The surface this nanobody covered on its target, a bacterial DUF5615 domain-containing protein, was a patch of helices and adjoining loops with a bit of strand at one edge. It mixed aliphatic side chains with polar and charged groups. Every structure and binding effect here was computed rather than measured, so read them as plausible predictions.

Target sequence: MRILLDENFPVDFAKLLVGDEVTTLHVHNLGWSGIKNGELLRRASRVCEVFVTLDRNLEFQQNTKVLPFGVVVLCARSNRIADLTPYIHSLLEAANRVAPGQIETVRV

Starting nanobody: EVQLVESGGGLVQPGRSLTLSCAASGFISSISFMGWYRQAPGKQRELVAAIYEEDIFYADSVKGRFTISRDNAKNSIYLQMNSLRPEDTALYYCAAVLKDTDEVYWGQGTQVTVSS

Modelled complex:
């Protein structure tokens, strides 16, 4: 399973979010920084089964139900790695169960 | 300026035990996350066990066999590995996240080989 983190995540968090059957990609490492959500989601369809974002408003800005991948929205207090590490397990679980066109919201 | 030093790896027979240690040194104010990762030959690095704030995590493949513990006074974590199997053979890395700077540090790794 390939997970794509949007550019608002620290790149080093991607290295902490790994598992035996899990590859974690980051928008920055693909050279996609600064790309707007519409084009970003179009490109994401080629590289991932799950897109992970901090943007709670994504579903109001984009038609997520037609996406060929699942979306996980993380409700963290900040994008600091120290505030993201408590979510690692919940993110991996949500990524495994979210279906294409669905949105899972993760809270701790 | 922070260094992570893993130790305790080695060659052991299946069914035996090892204890890994990871000590953080340098200018350390507080650590918000410490975890053990492993990378087997030809595989990606995976999270094995971690301590963050008040919670402990174990990967399904090691639950009931591995136990993580922490010594806050020494900024150290330990991984007690019981009932070792050949598939546990890997390079084991420690990772730590500093609360004040949000920096991530990795150790160089300690090799565990489980083989008859």
């Amino acid at each position: 399973m390939r997970i794509l983190l949007d550019e608002n995540f620290p790149v080093d968090f991607a290295k902490l979010l790994v598992g035996d059957e899990v590859t974690t990609l980051h928008v920055h490492n693909l050279g996609w920084s600064g790309i707007k959500n519409g084009e970003l989601l179009r490109r994401a369809s080629r590289v991932c089964e799950v897109f992970v974002t901090l943007d709670r408003n994504l579903e109001f800005q984009q038609n997520t139900k037609v996406l060929p991948f699942g979306v996980v929205v993380l409700c963290a207090r900040s994008n600091r790695i120290a505030d993201l590490t408590p979510y690692i397990h919940s993110l991996l679980e949500a990524a495994n169960r979210v279906a294409p066109g669905q949105i899972e919201t993760v809270r701790v | 300026e922070v260094q992570l030093v893993e130790s305790g790896g080695g060659l052991v027979q299946p069914g035996r035990s090892l204890t890994l240690s990871c000590a953080a040194s340098g200018f350390i104010s507080s650590i918000s996350f410490m975890g053990w990762y492993r990378q087997a030959p030809g595989k990606q690095r995976e999270l094995v066990a971690a301590i963050y704030e008040e919670d402990i995590f174990y990967a399904d493949s090691v639950k009931g066999r591995f136990t993580i513990s922490r010594d806050n006074a020494k900024n150290s974590i330990y991984l007690q590995m019981n009932s070792l199997r050949p598939e546990d053979t890997a390079l084991y890395y420690c990772a730590a996240v500093l609360k004040d700077t949000d920096e991530v540090y990795w150790g160089q790794g300690t090799q565990v080989t489980v083989s008859s």

Numbering runs sequentially along each chain, without an antibody scheme. At the start, the binder's CDR3 met target R80, I81 and A82, while F33 in CDR1 and Y52 and F57 in CDR2 lay along the target helix from T85 to H89. Binder framework residues Y37 and W106 rested on target L16 and its neighbours. A script chose the edits, making each candidate from the current lead, the best design up to that point.

The first candidate put F33→M on the binder, and predicted binding was far down against the starting design. The CDR1 phenylalanine had rested on target T85 and I88, and with methionine there was no longer a reliable bound pose. Methionine is hydrophobic too, so the loss may have come from trading a flat, rigid ring for a flexible chain.

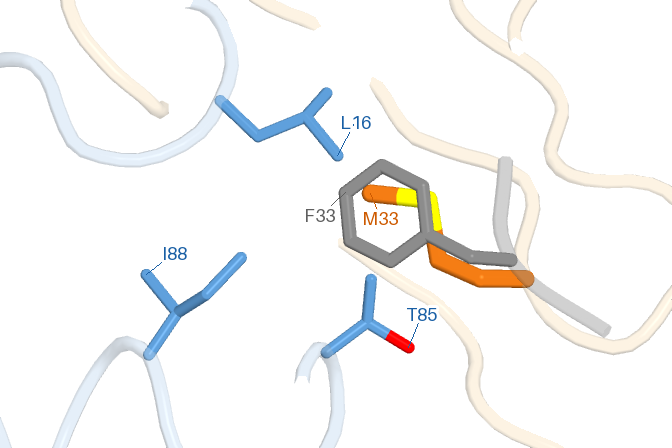
F33→M near target L16, T85 and I88, with the old side chain in gray, the new one in orange and target residues in blue. Each close-up shows one of several predicted models, with close polar atoms joined by dashes; the text goes by what most predictions agree on, which may be fewer bonds.

With A95→Q introduced, the binder's computed affinity fell sharply. This alanine, at the base of CDR3, had only grazed target L16. The glutamine version could not be placed with confidence, possibly because a longer, polar side chain had no room beside that leucine.

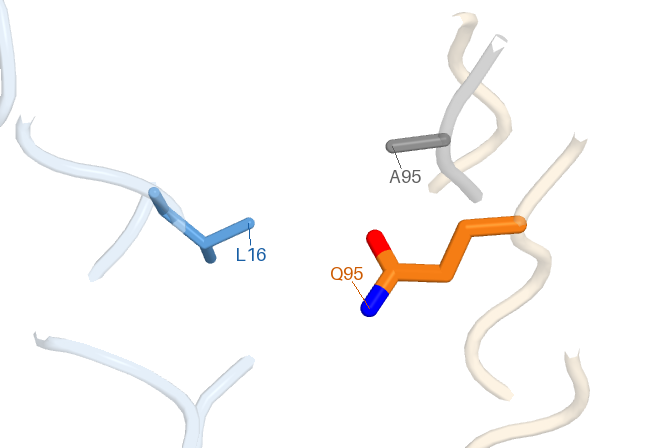
The binder's A95→Q edit beside target L16.

The next candidate, D102→V, was predicted to be strongly affinity-reducing. In CDR3, the aspartate had lain against target R80 and I81 and hydrogen-bonded to the backbone of I81 and A82. A valine side chain cannot accept hydrogen bonds, a likely reason that no dependable complex emerged.

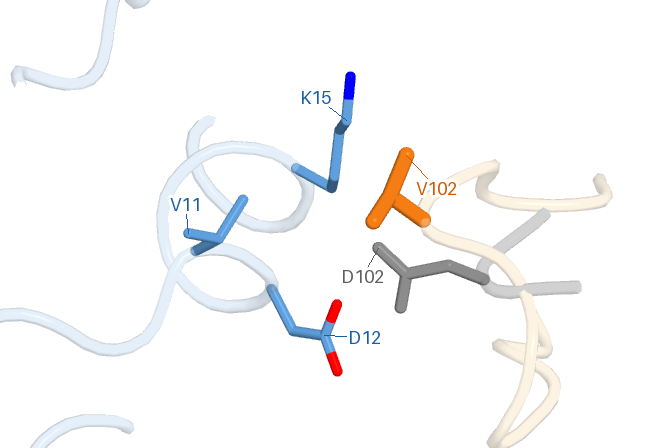
D102→V with target V11, D12 and K15, the old binder overlaid on the new pose.

For this binder, Y52→F + F57→R + V104→I was about neutral for predicted binding, and the edits were not kept. In CDR2, F52 still met target P86, and R57 stayed against target H89 while adding a hydrogen bond to it. In CDR3, I104 touched target D12, L16 and I81, as valine had. Elsewhere, binder S32 settled against target A82, and binder E46 lost its packing with target D20. The interface was largely preserved, though individual gains and losses could have cancelled.

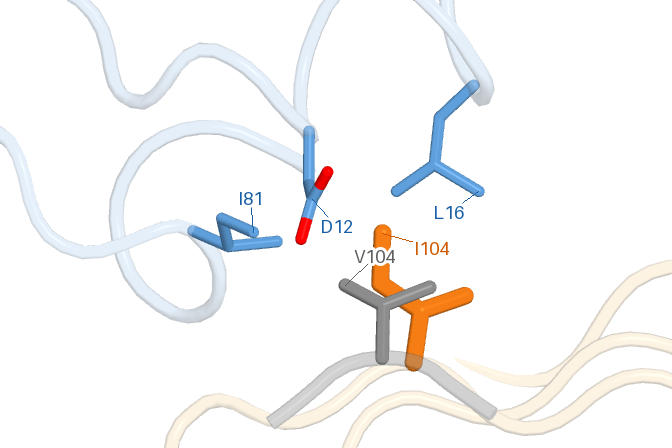
V104→I among target D12, L16 and I81.

The model suggested that V104→F left affinity far lower than before. Valine had fitted against target D12, L16 and I81, whereas the phenylalanine candidate had no trustworthy pose. Since isoleucine had been tolerated alongside other edits, I would infer room for a branched aliphatic side chain here, but not for a ring.

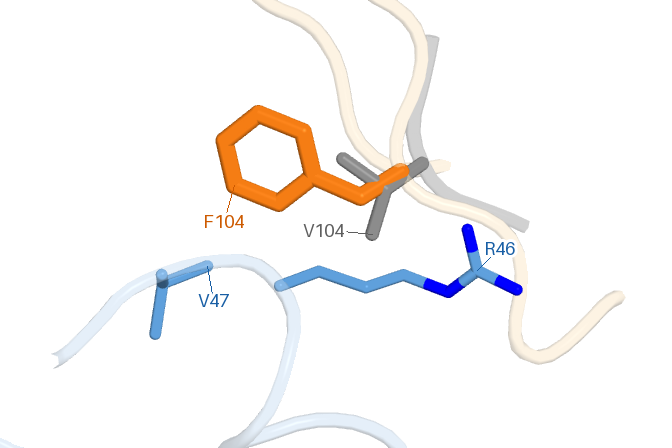
V104→F with target R46 and V47, the old binder superimposed on the new pose.

V97→Y on the binder sent predicted binding far below the current lead. This CDR3 valine had made a hydrophobic contact with target I81. Tyrosine may have been too bulky to let the loop sit there, although its placement was too uncertain to show a specific clash.

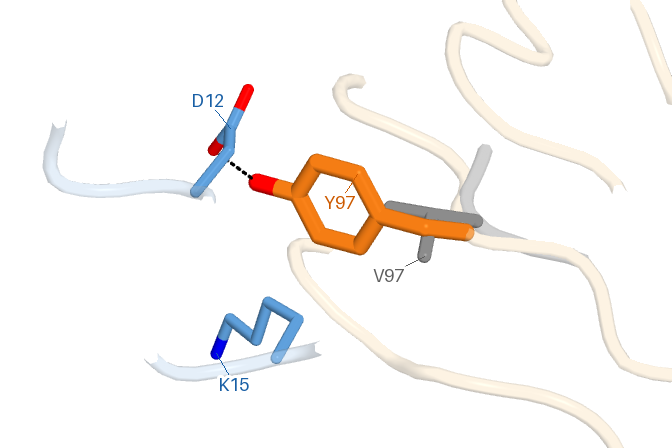
V97→Y with target D12 and K15, the old binder laid over the new pose.

Once D102→S was introduced, modelled affinity dropped steeply, and the docking became unreliable. Serine can form hydrogen bonds, but it is shorter than aspartate and uncharged. Polarity alone was apparently not enough to replace a carboxylate that reached the backbone of target I81 and A82, next to the positive R80.

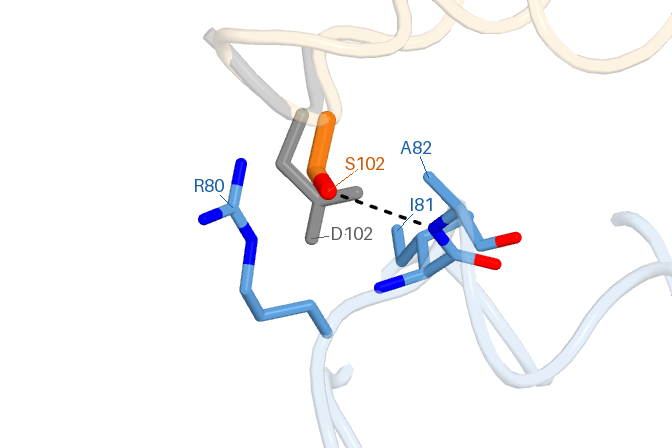
D102→S beside target R80, I81 and A82.

The combination F33→L + K99→T + D102→S was classed as strongly affinity-reducing in the prediction. It removed the ring on target T85 and I88, changed the CDR3 residue whose backbone bonded to target R80, and again took away the carboxylate. No convincing pose remained. D102→S had been very costly alone, so this said little about the other two edits.

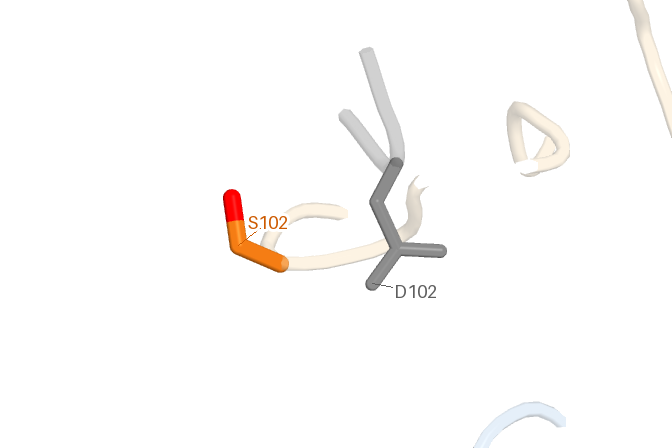
D102→S with the old binder overlaid on the new pose and no target residue near enough to draw.

F33→T was predicted to hinder binding severely. Threonine is small and branched, and probably could not cover target T85 and I88 as the ring had. As with methionine, the binder's position on the target became uncertain, and the starting design remained the current lead.

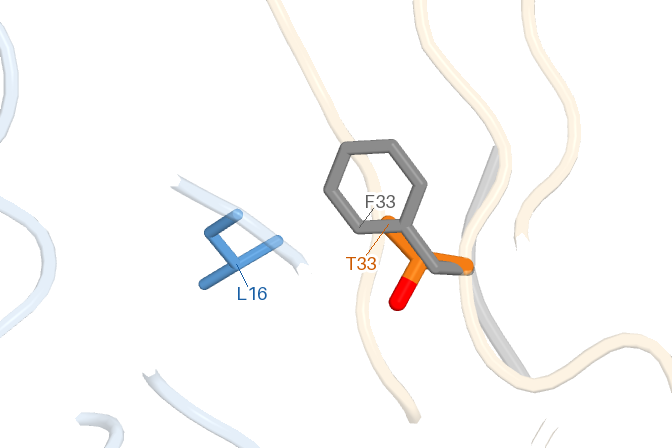
F33→T with target L16, the old binder superimposed on the new pose.

According to the model, F33→Y left affinity higher than before, and this candidate became the current lead. Tyrosine kept the packing on target T85 and I88, supporting the idea that this site favored an aromatic ring. Binder E46 also stopped packing against the like-charged target D20, but that had happened in the neutral candidate too. No hydrogen bond appeared for the new hydroxyl, so the contacts did not clearly explain the gain.

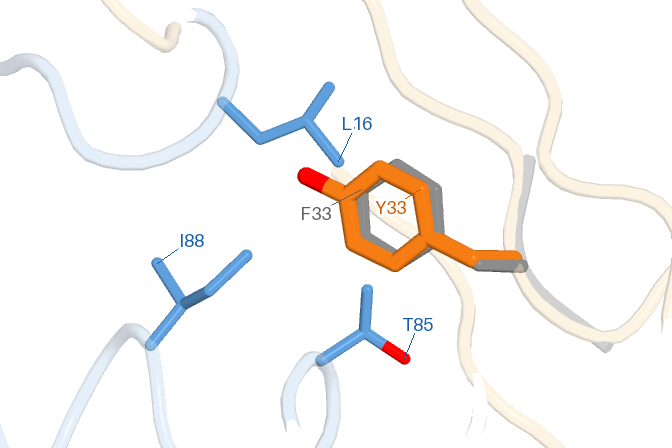
F33→Y near target L16, T85 and I88.

S32→A + Y52→D + L98→D on the binder brought predicted binding up against the current lead, and all three edits were carried forward. Where Y52 had only leaned on target P86, D52 touched both T85 and P86 and hydrogen-bonded to T85. Binder S32 in CDR1 had brushed target A82, while alanine made no consistent contact. Neither leucine nor aspartate at CDR3 position 98 had a steady partner on the target. The new bond to the threonine was the most visible explanation, but no candidate isolated it.

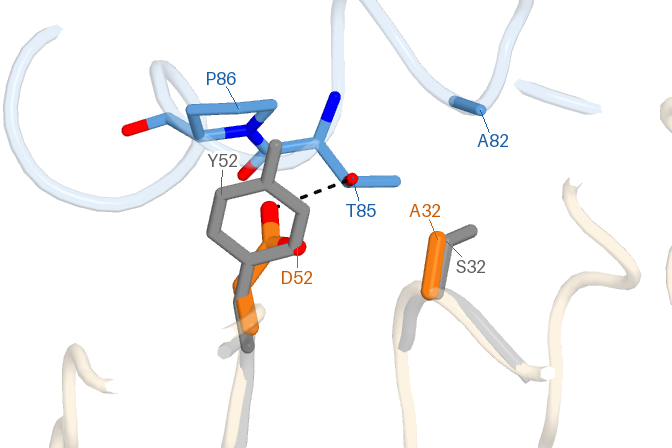
Y52→D and S32→A with target A82, T85 and P86.

With F57→N introduced, computed affinity rose, and the edit joined the current lead. Both side chains lay against target H89, and no new bond accounted for the difference. A compact polar amide may simply have suited the surroundings of that histidine better than a large hydrophobic ring.

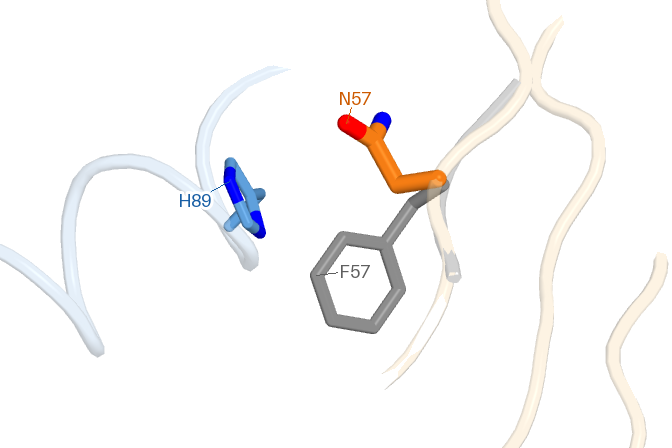
F57→N beside target H89.

K99→W came out as affinity-reducing in the prediction. The hydrogen bond to target R80 survived, as it came from the binder's backbone. Tryptophan and binder A32 both gained contact with target A82, and binder E46 gained a hydrogen bond to the backbone of target D20. Those additions did not explain the decline, a useful reminder that extra contacts need not make a better design.

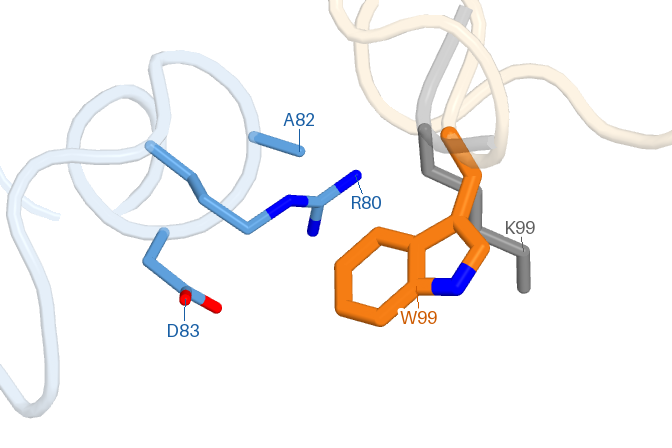
K99→W near target R80, A82 and D83.

For this binder, V97→D + K99→D + D102→E greatly hindered modelled binding. In the current lead, V97 rested on target I81 and A82, K99 bonded through its backbone to R80, and D102 had a salt bridge to R80 besides its bonds to the target backbone. The edited candidate had no credible pose. Putting charge on a hydrophobic contact, reversing a neighbouring charge and lengthening the aspartate could each have contributed.

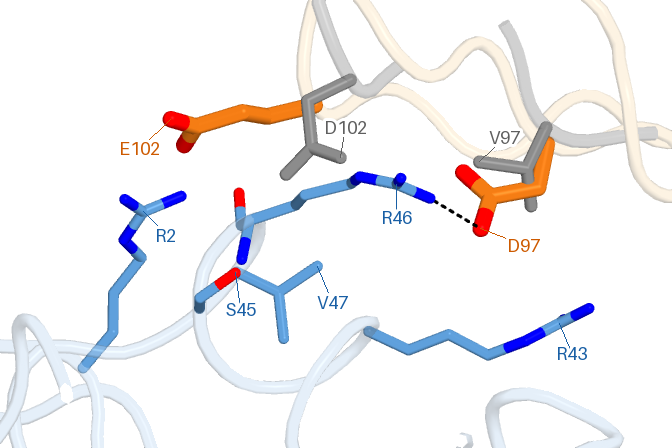
D102→E and V97→D with target R2, R43, S45, R46 and V47, the old binder overlaid on the new pose.

The model suggested that N57→Y left affinity lower than before. Tyrosine still sat against target H89, and binder framework residue Q44 picked up a hydrogen bond to target T23, so the contacts offered no obvious cause. Still, asparagine had now outperformed both phenylalanine and tyrosine, consistent with a preference for something smaller at this position.

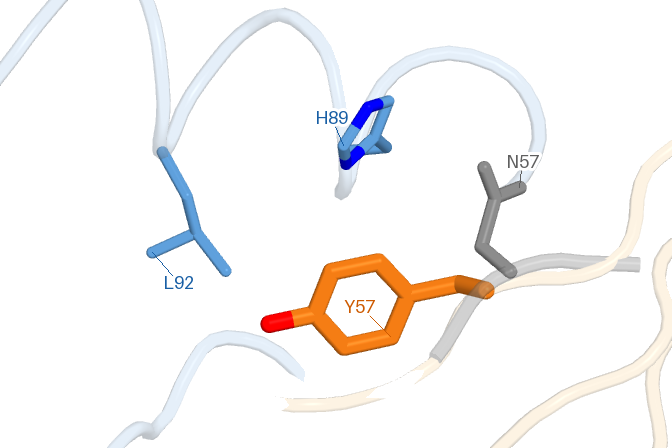
N57→Y with target H89 and L92.

Y33→F + D52→Y + N57→F took predicted binding far down from the current lead. These reversions kept the packing on target T85, I88, P86 and H89, and binder A32 gained contact with target A82. Position 52, however, lost both its hydrogen bond and its packing with T85. The result agreed with the earlier gains, without showing how much each reversion cost.

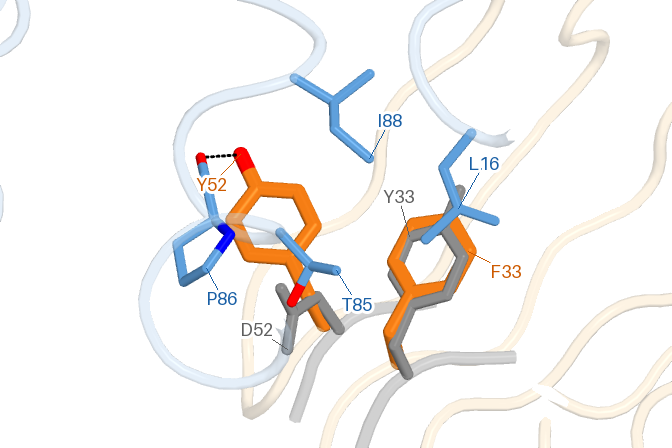
Y33→F and D52→Y with target L16, T85, P86 and I88.

With D102→E introduced alone, expected affinity fell a long way. Glutamate kept the salt bridge to target R80 and the bond to the I81 backbone, but lost the bond to A82. Binder V97 also came off target I81 and A82, and binder V104 came off I81. The charge was unchanged, so the extra methylene probably displaced CDR3 enough to loosen the hydrophobic packing nearby.

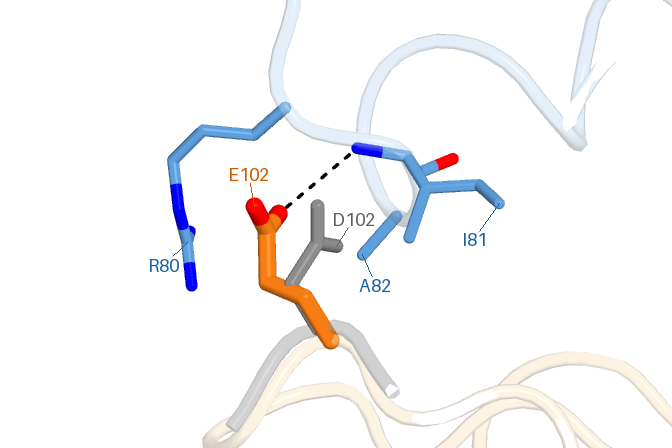
D102→E beside target R80, I81 and A82.

The candidate D52→E + Y58→E + D100→I was computed to be affinity-reducing. E52 preserved the hydrogen bond to target T85 and the packing on T85 and P86. In CDR2, position 58 gave up a glancing contact with target H89, while CDR3 position 100 only skimmed target R80 before and after. Removing a negative charge near that arginine might have mattered, but these small contact changes did not single out a cause.

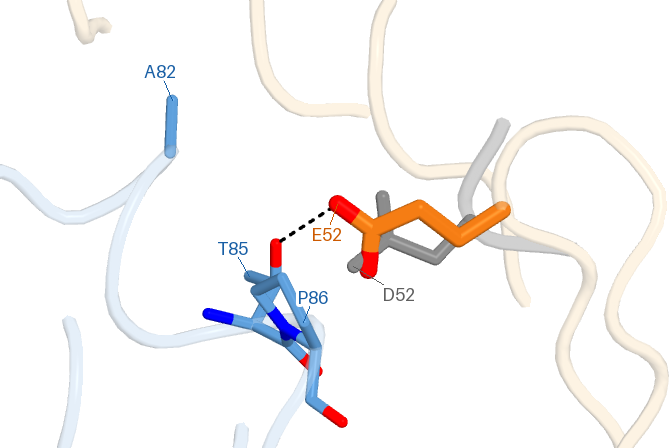
D52→E near target A82, T85 and P86.

The best design overall carried S32→A + F33→Y + Y52→D + F57→N + L98→D. It had a confidently modelled interface and was predicted to bind far better than the start.

Final sequence: EVQLVESGGGLVQPGRSLTLSCAASGFISSIAYMGWYRQAPGKQRELVAAIDEEDINYADSVKGRFTISRDNAKNSIYLQMNSLRPEDTALYYCAAVDKDTDEVYWGQGTQVTVSS

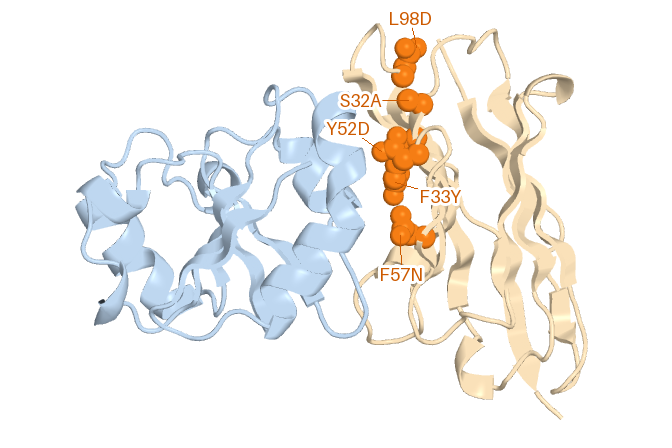
The whole final complex, with the target in pale blue, the binder in pale orange and side chains that differ from the start as orange spheres.

For anyone designing against this surface, the predictions favored a closely fitted CDR3 over target R80, I81 and A82. That meant aspartate at binder position 102, with both the charge for the arginine and the length for the backbone, supported by compact aliphatic residues at 97 and 104 and a small alanine at 95. Along the target helix, they favored an aromatic ring at binder 33, preferably tyrosine, over T85 and I88, and asparagine at 57 against H89. Aspartate at 52, bonding to target T85, belonged to the favored design, though it was only tested with other edits. The binder framework completed the interface without being varied: Y37 and W106 around target L16, the L47 backbone bonded to V18, E46 by G19 and D20, and Q44 on T23.

The edits to avoid, by these predictions, were valine, serine or even glutamate at binder 102, bulky rings at 97, 99 or 104, glutamine at 95, losing the ring at 33, and putting one back at 57.